User: The target is the anti-sigma factor antagonist from Mycobacteriales.

Target sequence: MSVAENSTDSFRVDTELQNGAAILTVVGELDLATAPILQDAVDAVRGEATEALVVDLTGVEFLASAGMTVLVQSHQSVPDGVVFSVVATGAATARPLQLVGLDETFPIHASRQDALAATGDARRSDFA

Starting minibinder sequence: SPEVKRQITSLLDQLAAAAENGDKKEMIRVFLAILRLMATAPPDPREGQAEVQAIIEEYEAEKQ

Predicted starting complex, target first:
Amino acid sequence: MSVAENSTDSFRVDTELQNGAAILTVVGELDLATAPILQDAVDAVRGEATEALVVDLTGVEFLASAGMTVLVQSHQSVPDGVVFSVVATGAATARPLQLVGLDETFPIHASRQDALAATGDARRSDFA
Amino acid sequence: SPEVKRQITSLLDQLAAAAENGDKKEMIRVFLAILRLMATAPPDPREGQAEVQAIIEEYEAEKQ
């Protein structure tokens, strides 16, 4: 099997494309064993994410450092002009990201609706 | 672990300096170093991450 799987029995990444935004919805535990699955999903959609790449972690039960590393690397990999953001709430996801300070590097929103709305604002608010 | 605490404290100082300077490339380098330390701190990835997170919480509290 040379193509990365987007799921295991308890972990999956669902991909949605919407008007230049790629939305990756992650479900399960995001750790050393599953982080490569997310990385492969990012690689698969990066060329189609012309305005935004949104990683939705609201279904993630545990966020290990290996998962956070994929988020940082994904942020680095988006072309100029593409907004990278994360959707996360609560102690399993938002708190670890905030604790290491990654909320200073990319936005963390409470919902994908907020992330998509902020994508439009972020591209315009370069004037603020 | 005293060694992990020294390493993470140094990285947190570097992160603060990079943020103060607006040096986004340096901030990314430091974030990745922190995450690597979390992944490799003994005894295993879950407990190592929890230890580093606790050290960061302590560091943030002392910044007050």

Model: All structures and binding outcomes discussed here are computed, not measured.

User: The first round makes the edit A19R in the binder. What happens?

Model: Ala19, in helix 1, has no steady contact with the target. The edit is predicted to improve binding greatly. Arg19 forms a salt bridge with the target's Glu104, probably because its long, positive side chain spans a gap that alanine cannot. A19R is carried forward.

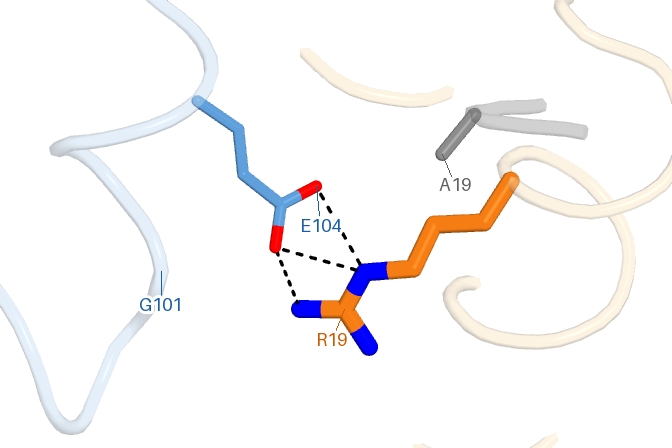
A19R near target Gly101 and Glu104, with the old side chain gray, the new one orange and target residues blue. Here and below, any dashes link polar atoms that lie close in one sampled model; a bond that most other predictions lack is treated as absent in the text.

User: What about R19Y at the same position?

Model: This replaces the arginine paired with the target's Glu104, and the result is inferior by the score. Tyrosine still touches Glu104 but makes no salt bridge, suggesting that charge matters beyond simple contact. Binder Leu35 also loses target Val100. Arg19 stays.

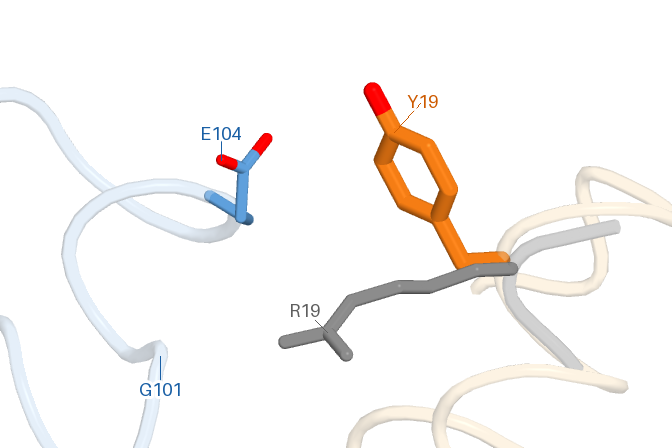
R19Y beside target Gly101 and Glu104.

User: How does L35F+A39F fare in helix 2?

Model: Leu35 lies against the target's Ser65, Met68, Thr69 and Val100, and the backbones of both Leu35 and Ala39 hydrogen-bond to Ser65. The pair is predicted to impair binding severely. The binder cannot be placed reliably, so there are no new contacts to interpret. Two rings a helical turn apart may crowd the surface. Neither is kept.

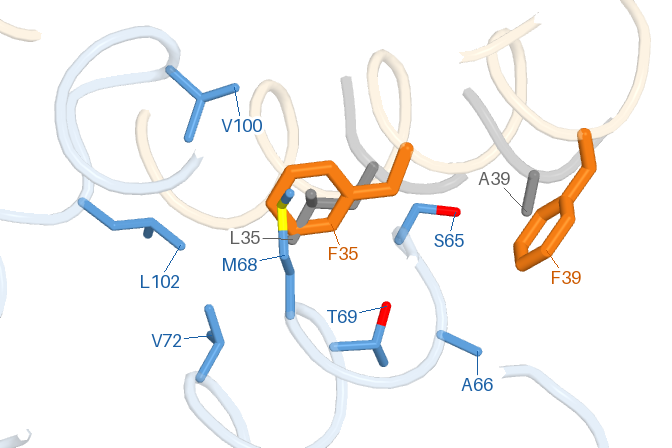
L35F+A39F with target Ser65, Met68, Thr69 and Val100.

User: And L35F+Q53L?

Model: Leu35 starts with those same contacts, while Gln53, in helix 3, rests on the target's Leu99. This variant is superior by the score and becomes the best design so far. Phe35 reaches target Val72 and Leu102, and Leu53 offers Leu99 a nonpolar partner, although binder Ala39 loses its hydrogen bond. Better hydrophobic packing is a plausible reason, but this round does not separate the two edits.

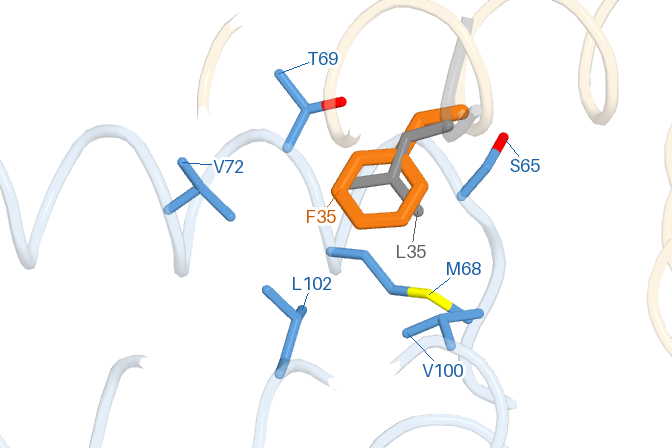
L35F among target Met68, Thr69, Val72, Val100 and Leu102.

User: What does L53I do?

Model: Leu53 touches the target's Leu99, and swapping it for its isomer is predicted to impair binding. Ile53 still meets Leu99, while binder Phe35 loses target Val72. Branching closer to the backbone may shift how the helices sit. Leucine is retained.

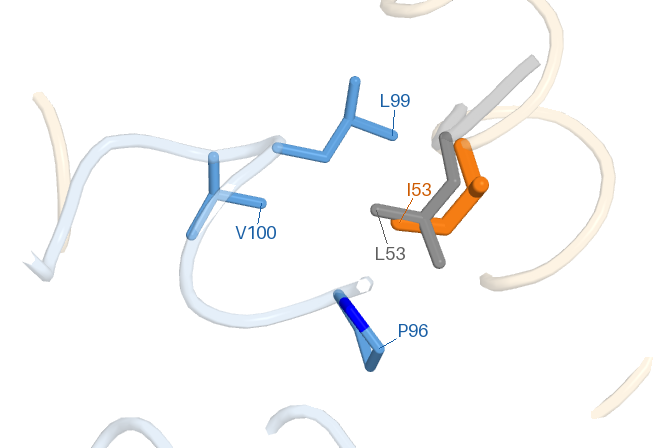
L53I near target Pro96, Leu99 and Val100.

User: What comes of F35H+E57D?

Model: Phe35 contacts the target's Met68, Thr69, Val72, Val100 and Leu102. Glu57, in helix 3, forms a salt bridge with target Arg95 and touches Leu99. By the score, the variant is far inferior, and it is dropped. His35 turns to target Ser65 and Ala66, leaving the hydrophobic patch, and the shorter Asp57 loses the salt bridge. Either loss could contribute.

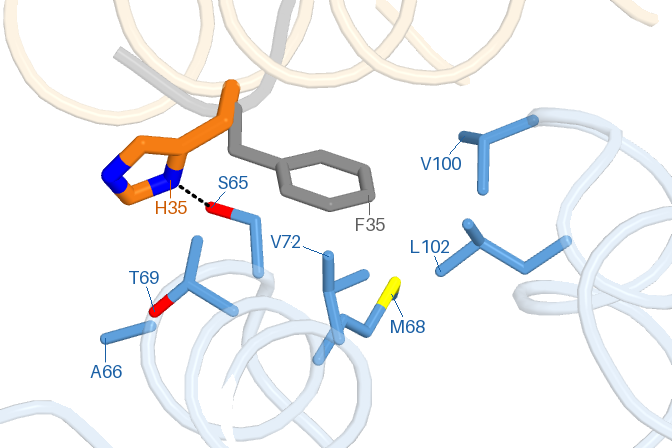
F35H with target Ser65, Ala66, Met68 and Val100.

User: How about F35L+A39Q?

Model: Phe35 covers that hydrophobic patch, and Ala39 only grazes the target's Ser65. Predicted binding is about the same, so neither edit is adopted. Leu35 falls short of target Val72 and Leu102, but the Gln39 backbone bonds to Ser65, and binder Phe31 and Met38 regain target Val100. These changes may offset each other.

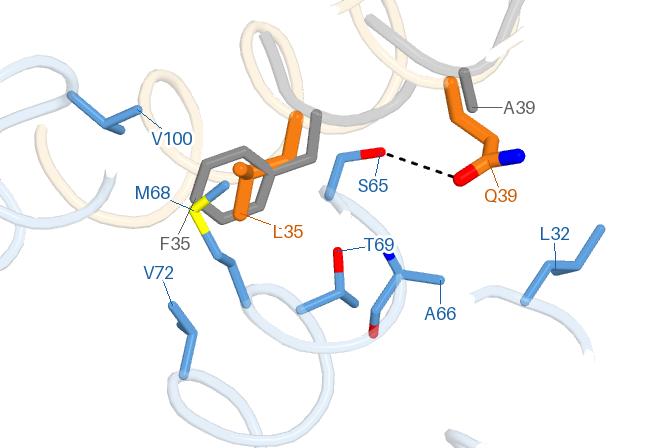
F35L+A39Q with the target's Leu32, Ser65, Met68, Thr69 and Val100.

User: What is the effect of F31Q?

Model: Phe31, in helix 2, lies against the target's Gly101 and Leu102. The edit leaves the design about level by the score. Gln31 hydrogen-bonds to target Thr105 and to the backbone of Val100 and Gly101, so polar bonds apparently can stand in for the ring's packing. The best design so far keeps Phe31.

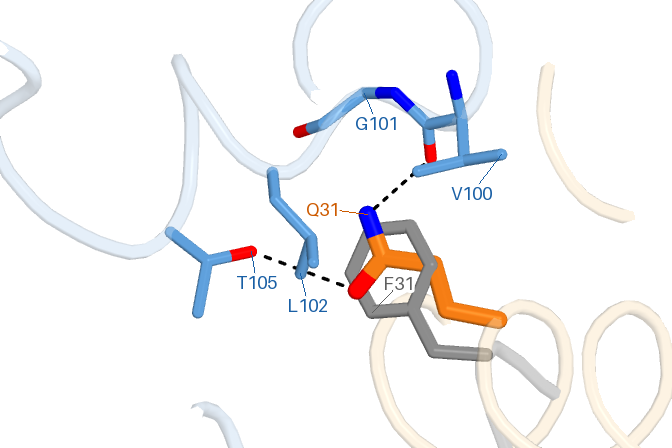
F31Q beside target Val100, Gly101, Leu102 and Thr105.

User: And the combination F31Q+Q49N?

Model: Besides Phe31, this changes Gln49 in helix 3, which hydrogen-bonds to the backbone of the target's Leu63 and Ser65 and touches Ala64. Together the edits are predicted to impair binding greatly, and both are discarded. Gln31 bonds as before, but Asn49 merely touches target Phe62 and Ala64. Since F31Q alone is neutral, the likely cause is an amide at 49 that is now too short to make those backbone bonds.

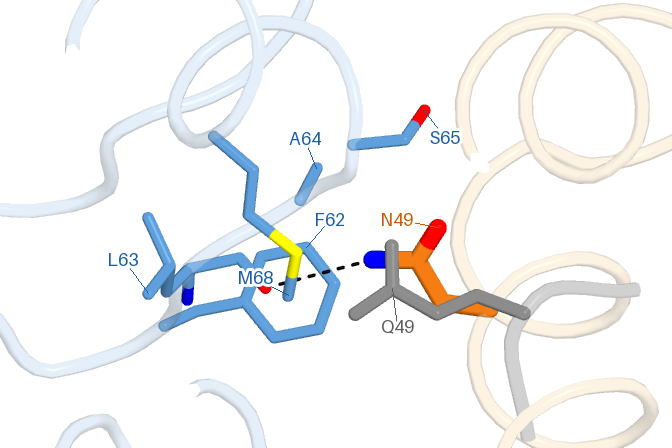
Q49N near target Phe62, Leu63, Ala64 and Ser65.

User: What happens with F35Y?

Model: Phe35 sits among the target's Met68, Thr69, Val72, Val100 and Leu102. Tyrosine is far inferior by the score and is not kept. It holds most of those contacts, but both it and binder Ile28 lose target Val72. The added hydroxyl may be costly to bury in such nonpolar surroundings.

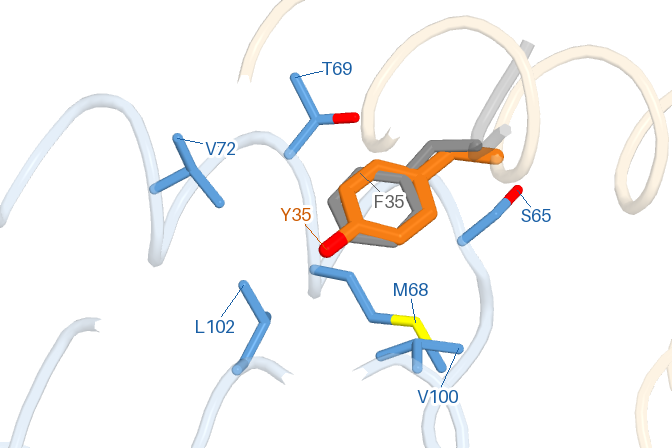
F35Y among target Met68, Thr69, Val72, Val100 and Leu102.

User: How does F31M+L53F compare?

Model: Phe31 touches the target's Gly101 and Leu102, and Leu53 touches its Leu99. These edits are predicted to impair binding sharply, so the best design so far stands. Met31 keeps the same partners and Phe53 adds target Met68 and Pro96, while binder Ile28 and Phe35 lose target Val72. The larger ring might push the binder out of position, though the methionine could also share the blame.

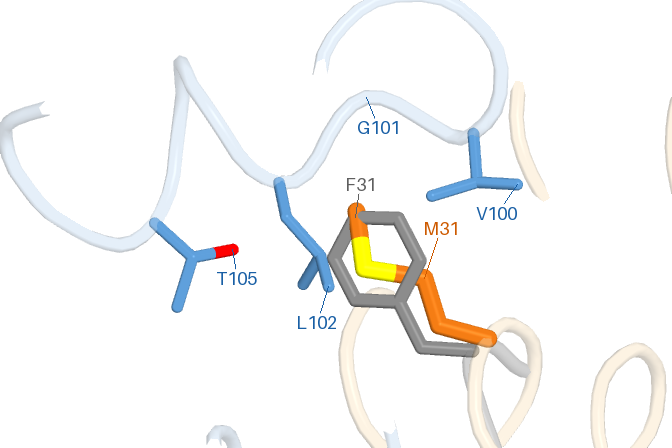
F31M beside target Gly101 and Leu102.

User: What about L32H+F35L?

Model: Binder Leu32, in helix 2, touches the target's Thr69 and Val72, at the edge of the patch under Phe35. There is no clear change by the score, and the pair is set aside. His32 keeps Val72 and Leu35 covers less of the patch, while binder Phe31 and Met38 pick up target Val100. Neighbors again seem to compensate for the smaller residue at 35.

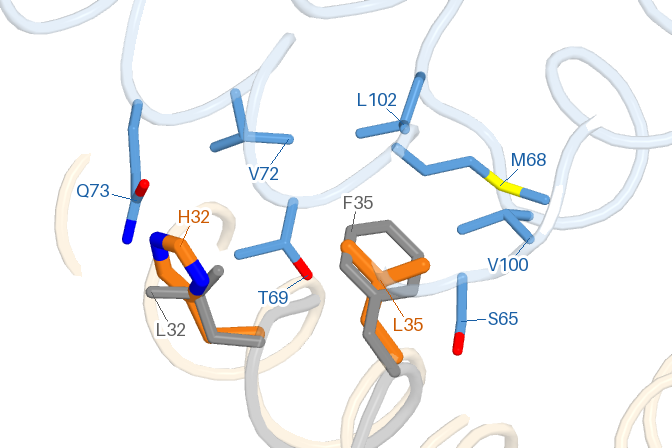
L32H+F35L with target Ser65, Met68, Thr69 and Val72.

User: What does F31K+F35L give?

Model: Phe31 rests on the target's Gly101 and Leu102, with Phe35 on the adjoining patch. Replacing both rings is predicted to improve binding, and both edits are carried forward. Lys31 keeps those partners, hydrogen-bonds to target Thr105 and the Gly101 backbone, and forms a salt bridge with Glu104. Binder Ala39 also regains its backbone bond to target Ser65. As the earlier pairs containing F35L are neutral, the lysine is a plausible source of the gain, but it is not tested alone.

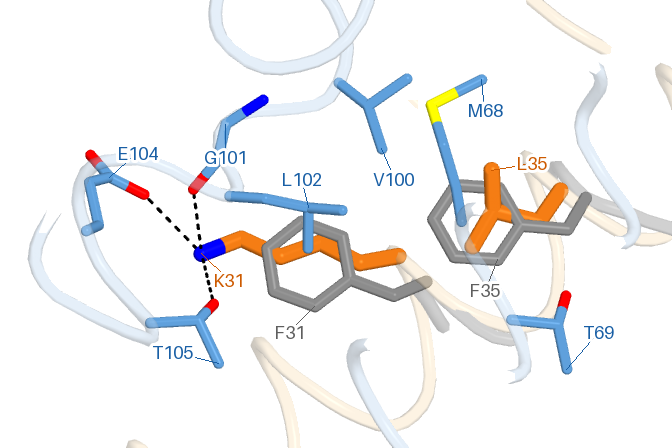
F31K+F35L with target Met68, Gly101, Glu104 and Thr105.

User: From there, how does K24P+K31Q do?

Model: Lys24, in helix 2, has no stable target contact, whereas Lys31 makes the network just described. The variant roughly ties by the score, so both lysines stay. Pro24 also lacks a steady partner. Gln31 gives up the salt bridge but still bonds to target Gly101 and Thr105, and it touches Val100. New contacts from binder Ile28 and Ile34 may help make up for the missing charge.

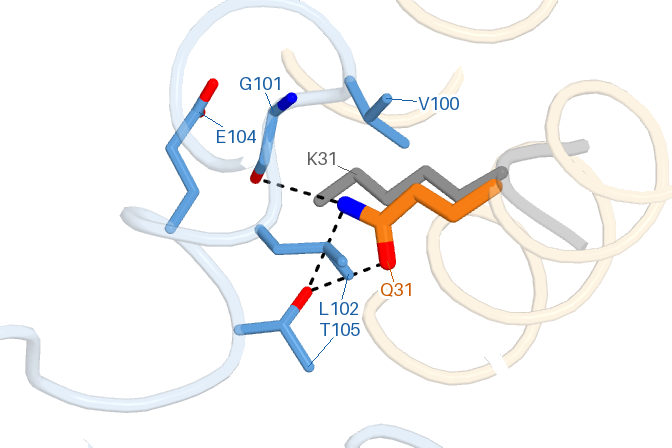
K31Q near target Val100, Gly101, Glu104 and Thr105.

User: And R46P+L53F?

Model: Arg46, in helix 3, forms a salt bridge with the target's Glu29 and leans on Phe62. Leu53 now touches target Pro96 as well as Leu99. The result is inferior by the score and is not adopted. Pro46 keeps Phe62 but loses the salt bridge, and Phe53 gains no new partner. Lost charge pairing, proline in a helix or the bulkier ring could each be responsible.

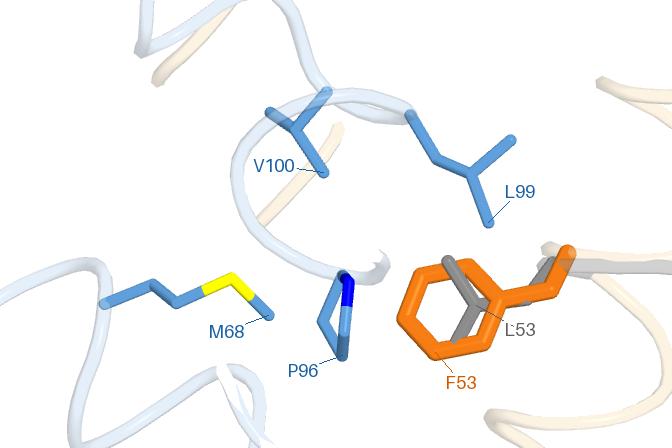
L53F with target Met68, Pro96, Leu99 and Val100.

User: What does Q49N do by itself?

Model: Gln49 bonds to the backbone of the target's Leu63 and Ser65. Shortening it is predicted to impair binding greatly. Asn49 keeps the Ser65 bond and the contact with target Ala64, but misses Leu63. Glutamine's extra methylene probably lets its amide reach both backbone sites at once. Gln49 stays.

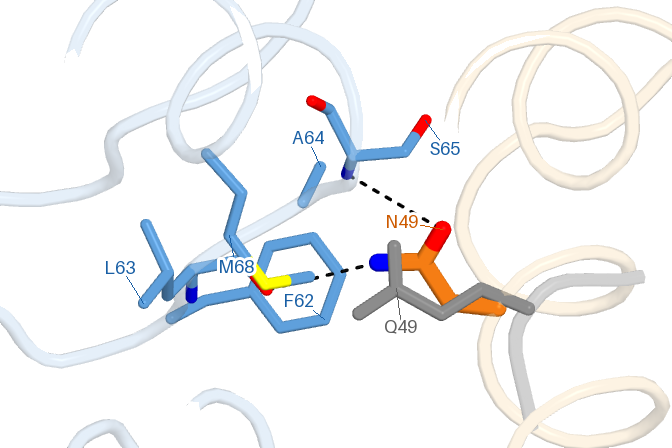
Q49N beside target Leu63, Ala64 and Ser65.

User: How does M38I+Q49F turn out?

Model: Met38, in helix 2, contacts the target's Ser65 and Val100, and Gln49 makes those backbone bonds. By the score this pair is far inferior, and it is discarded. Ile38 loses Val100, while Phe49 lies against target Met68 and Pro96 with no hydrogen bonds. Losing those bonds fits the asparagine results, although M38I may add to the cost.

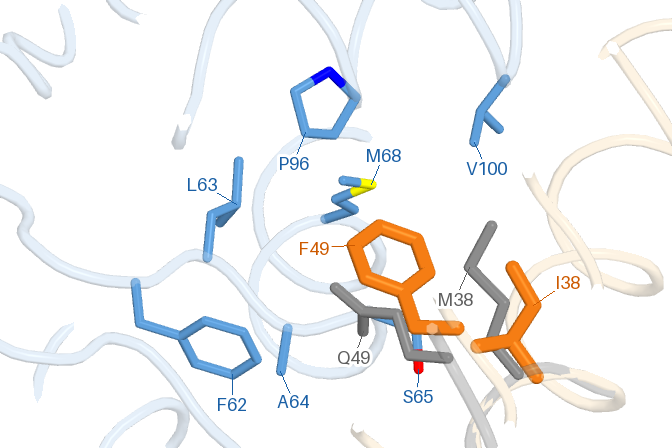
M38I+Q49F with target Leu63, Ser65, Met68, Pro96 and Val100.

User: What about L32S+E57S?

Model: Binder Leu32 touches the target's Val72, and Glu57 pairs with its Arg95 and contacts Leu99. Predicted binding is essentially unchanged, and the edits are not kept. The serines only brush those partners, which suggests that neither the Val72 contact nor this salt bridge contributes much.

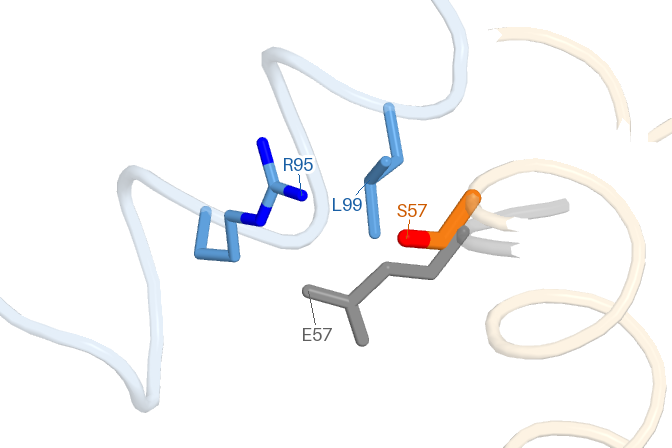
E57S near target Arg95 and Leu99.

User: Which design is best overall, and what does this target want from a binder?

Model: The best carries A19R+F31K+Q53L, with position 35 back at leucine. It is far superior to the start by the score, and its interface is predicted with confidence.

Final sequence: SPEVKRQITSLLDQLAAARENGDKKEMIRVKLAILRLMATAPPDPREGQAEVLAIIEEYEAEKQ

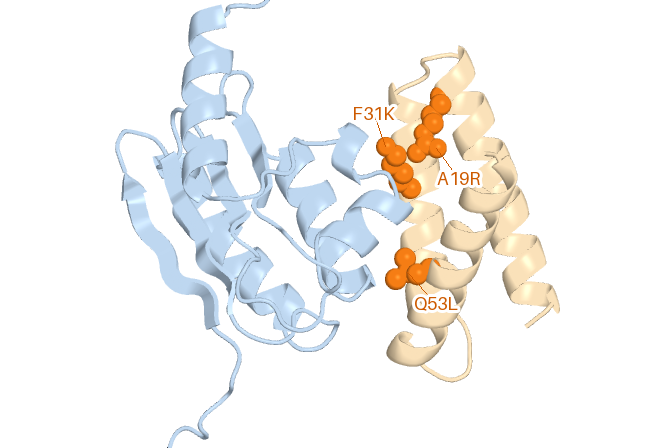
The whole final complex, with the target pale blue, the binder pale orange and side chains that differ from the start as orange spheres.

The predictions favor glutamine at binder position 49, long enough to bond to the backbone of the target's Leu63 and Ser65. They favor leucine or phenylalanine at 35, against the patch around target Met68, Thr69 and Val100, and leucine at 53, against target Leu99.

Near the target's Glu104, they favor arginine at binder position 19 and lysine at 31, although a variant with a hydrogen-bonding glutamine at 31 does about as well. Binder Met38 and Arg46 seem worth keeping, but are only changed alongside other edits. Positions 32 and 57 appear tolerant, since both accept serine.

The predictions argue against asparagine at 49, tyrosine at 19 or 35, and isoleucine at 53. With less certainty, because the evidence comes from paired edits, they also disfavor histidine at 35, proline at 46 and phenylalanine at 39, 49 or 53.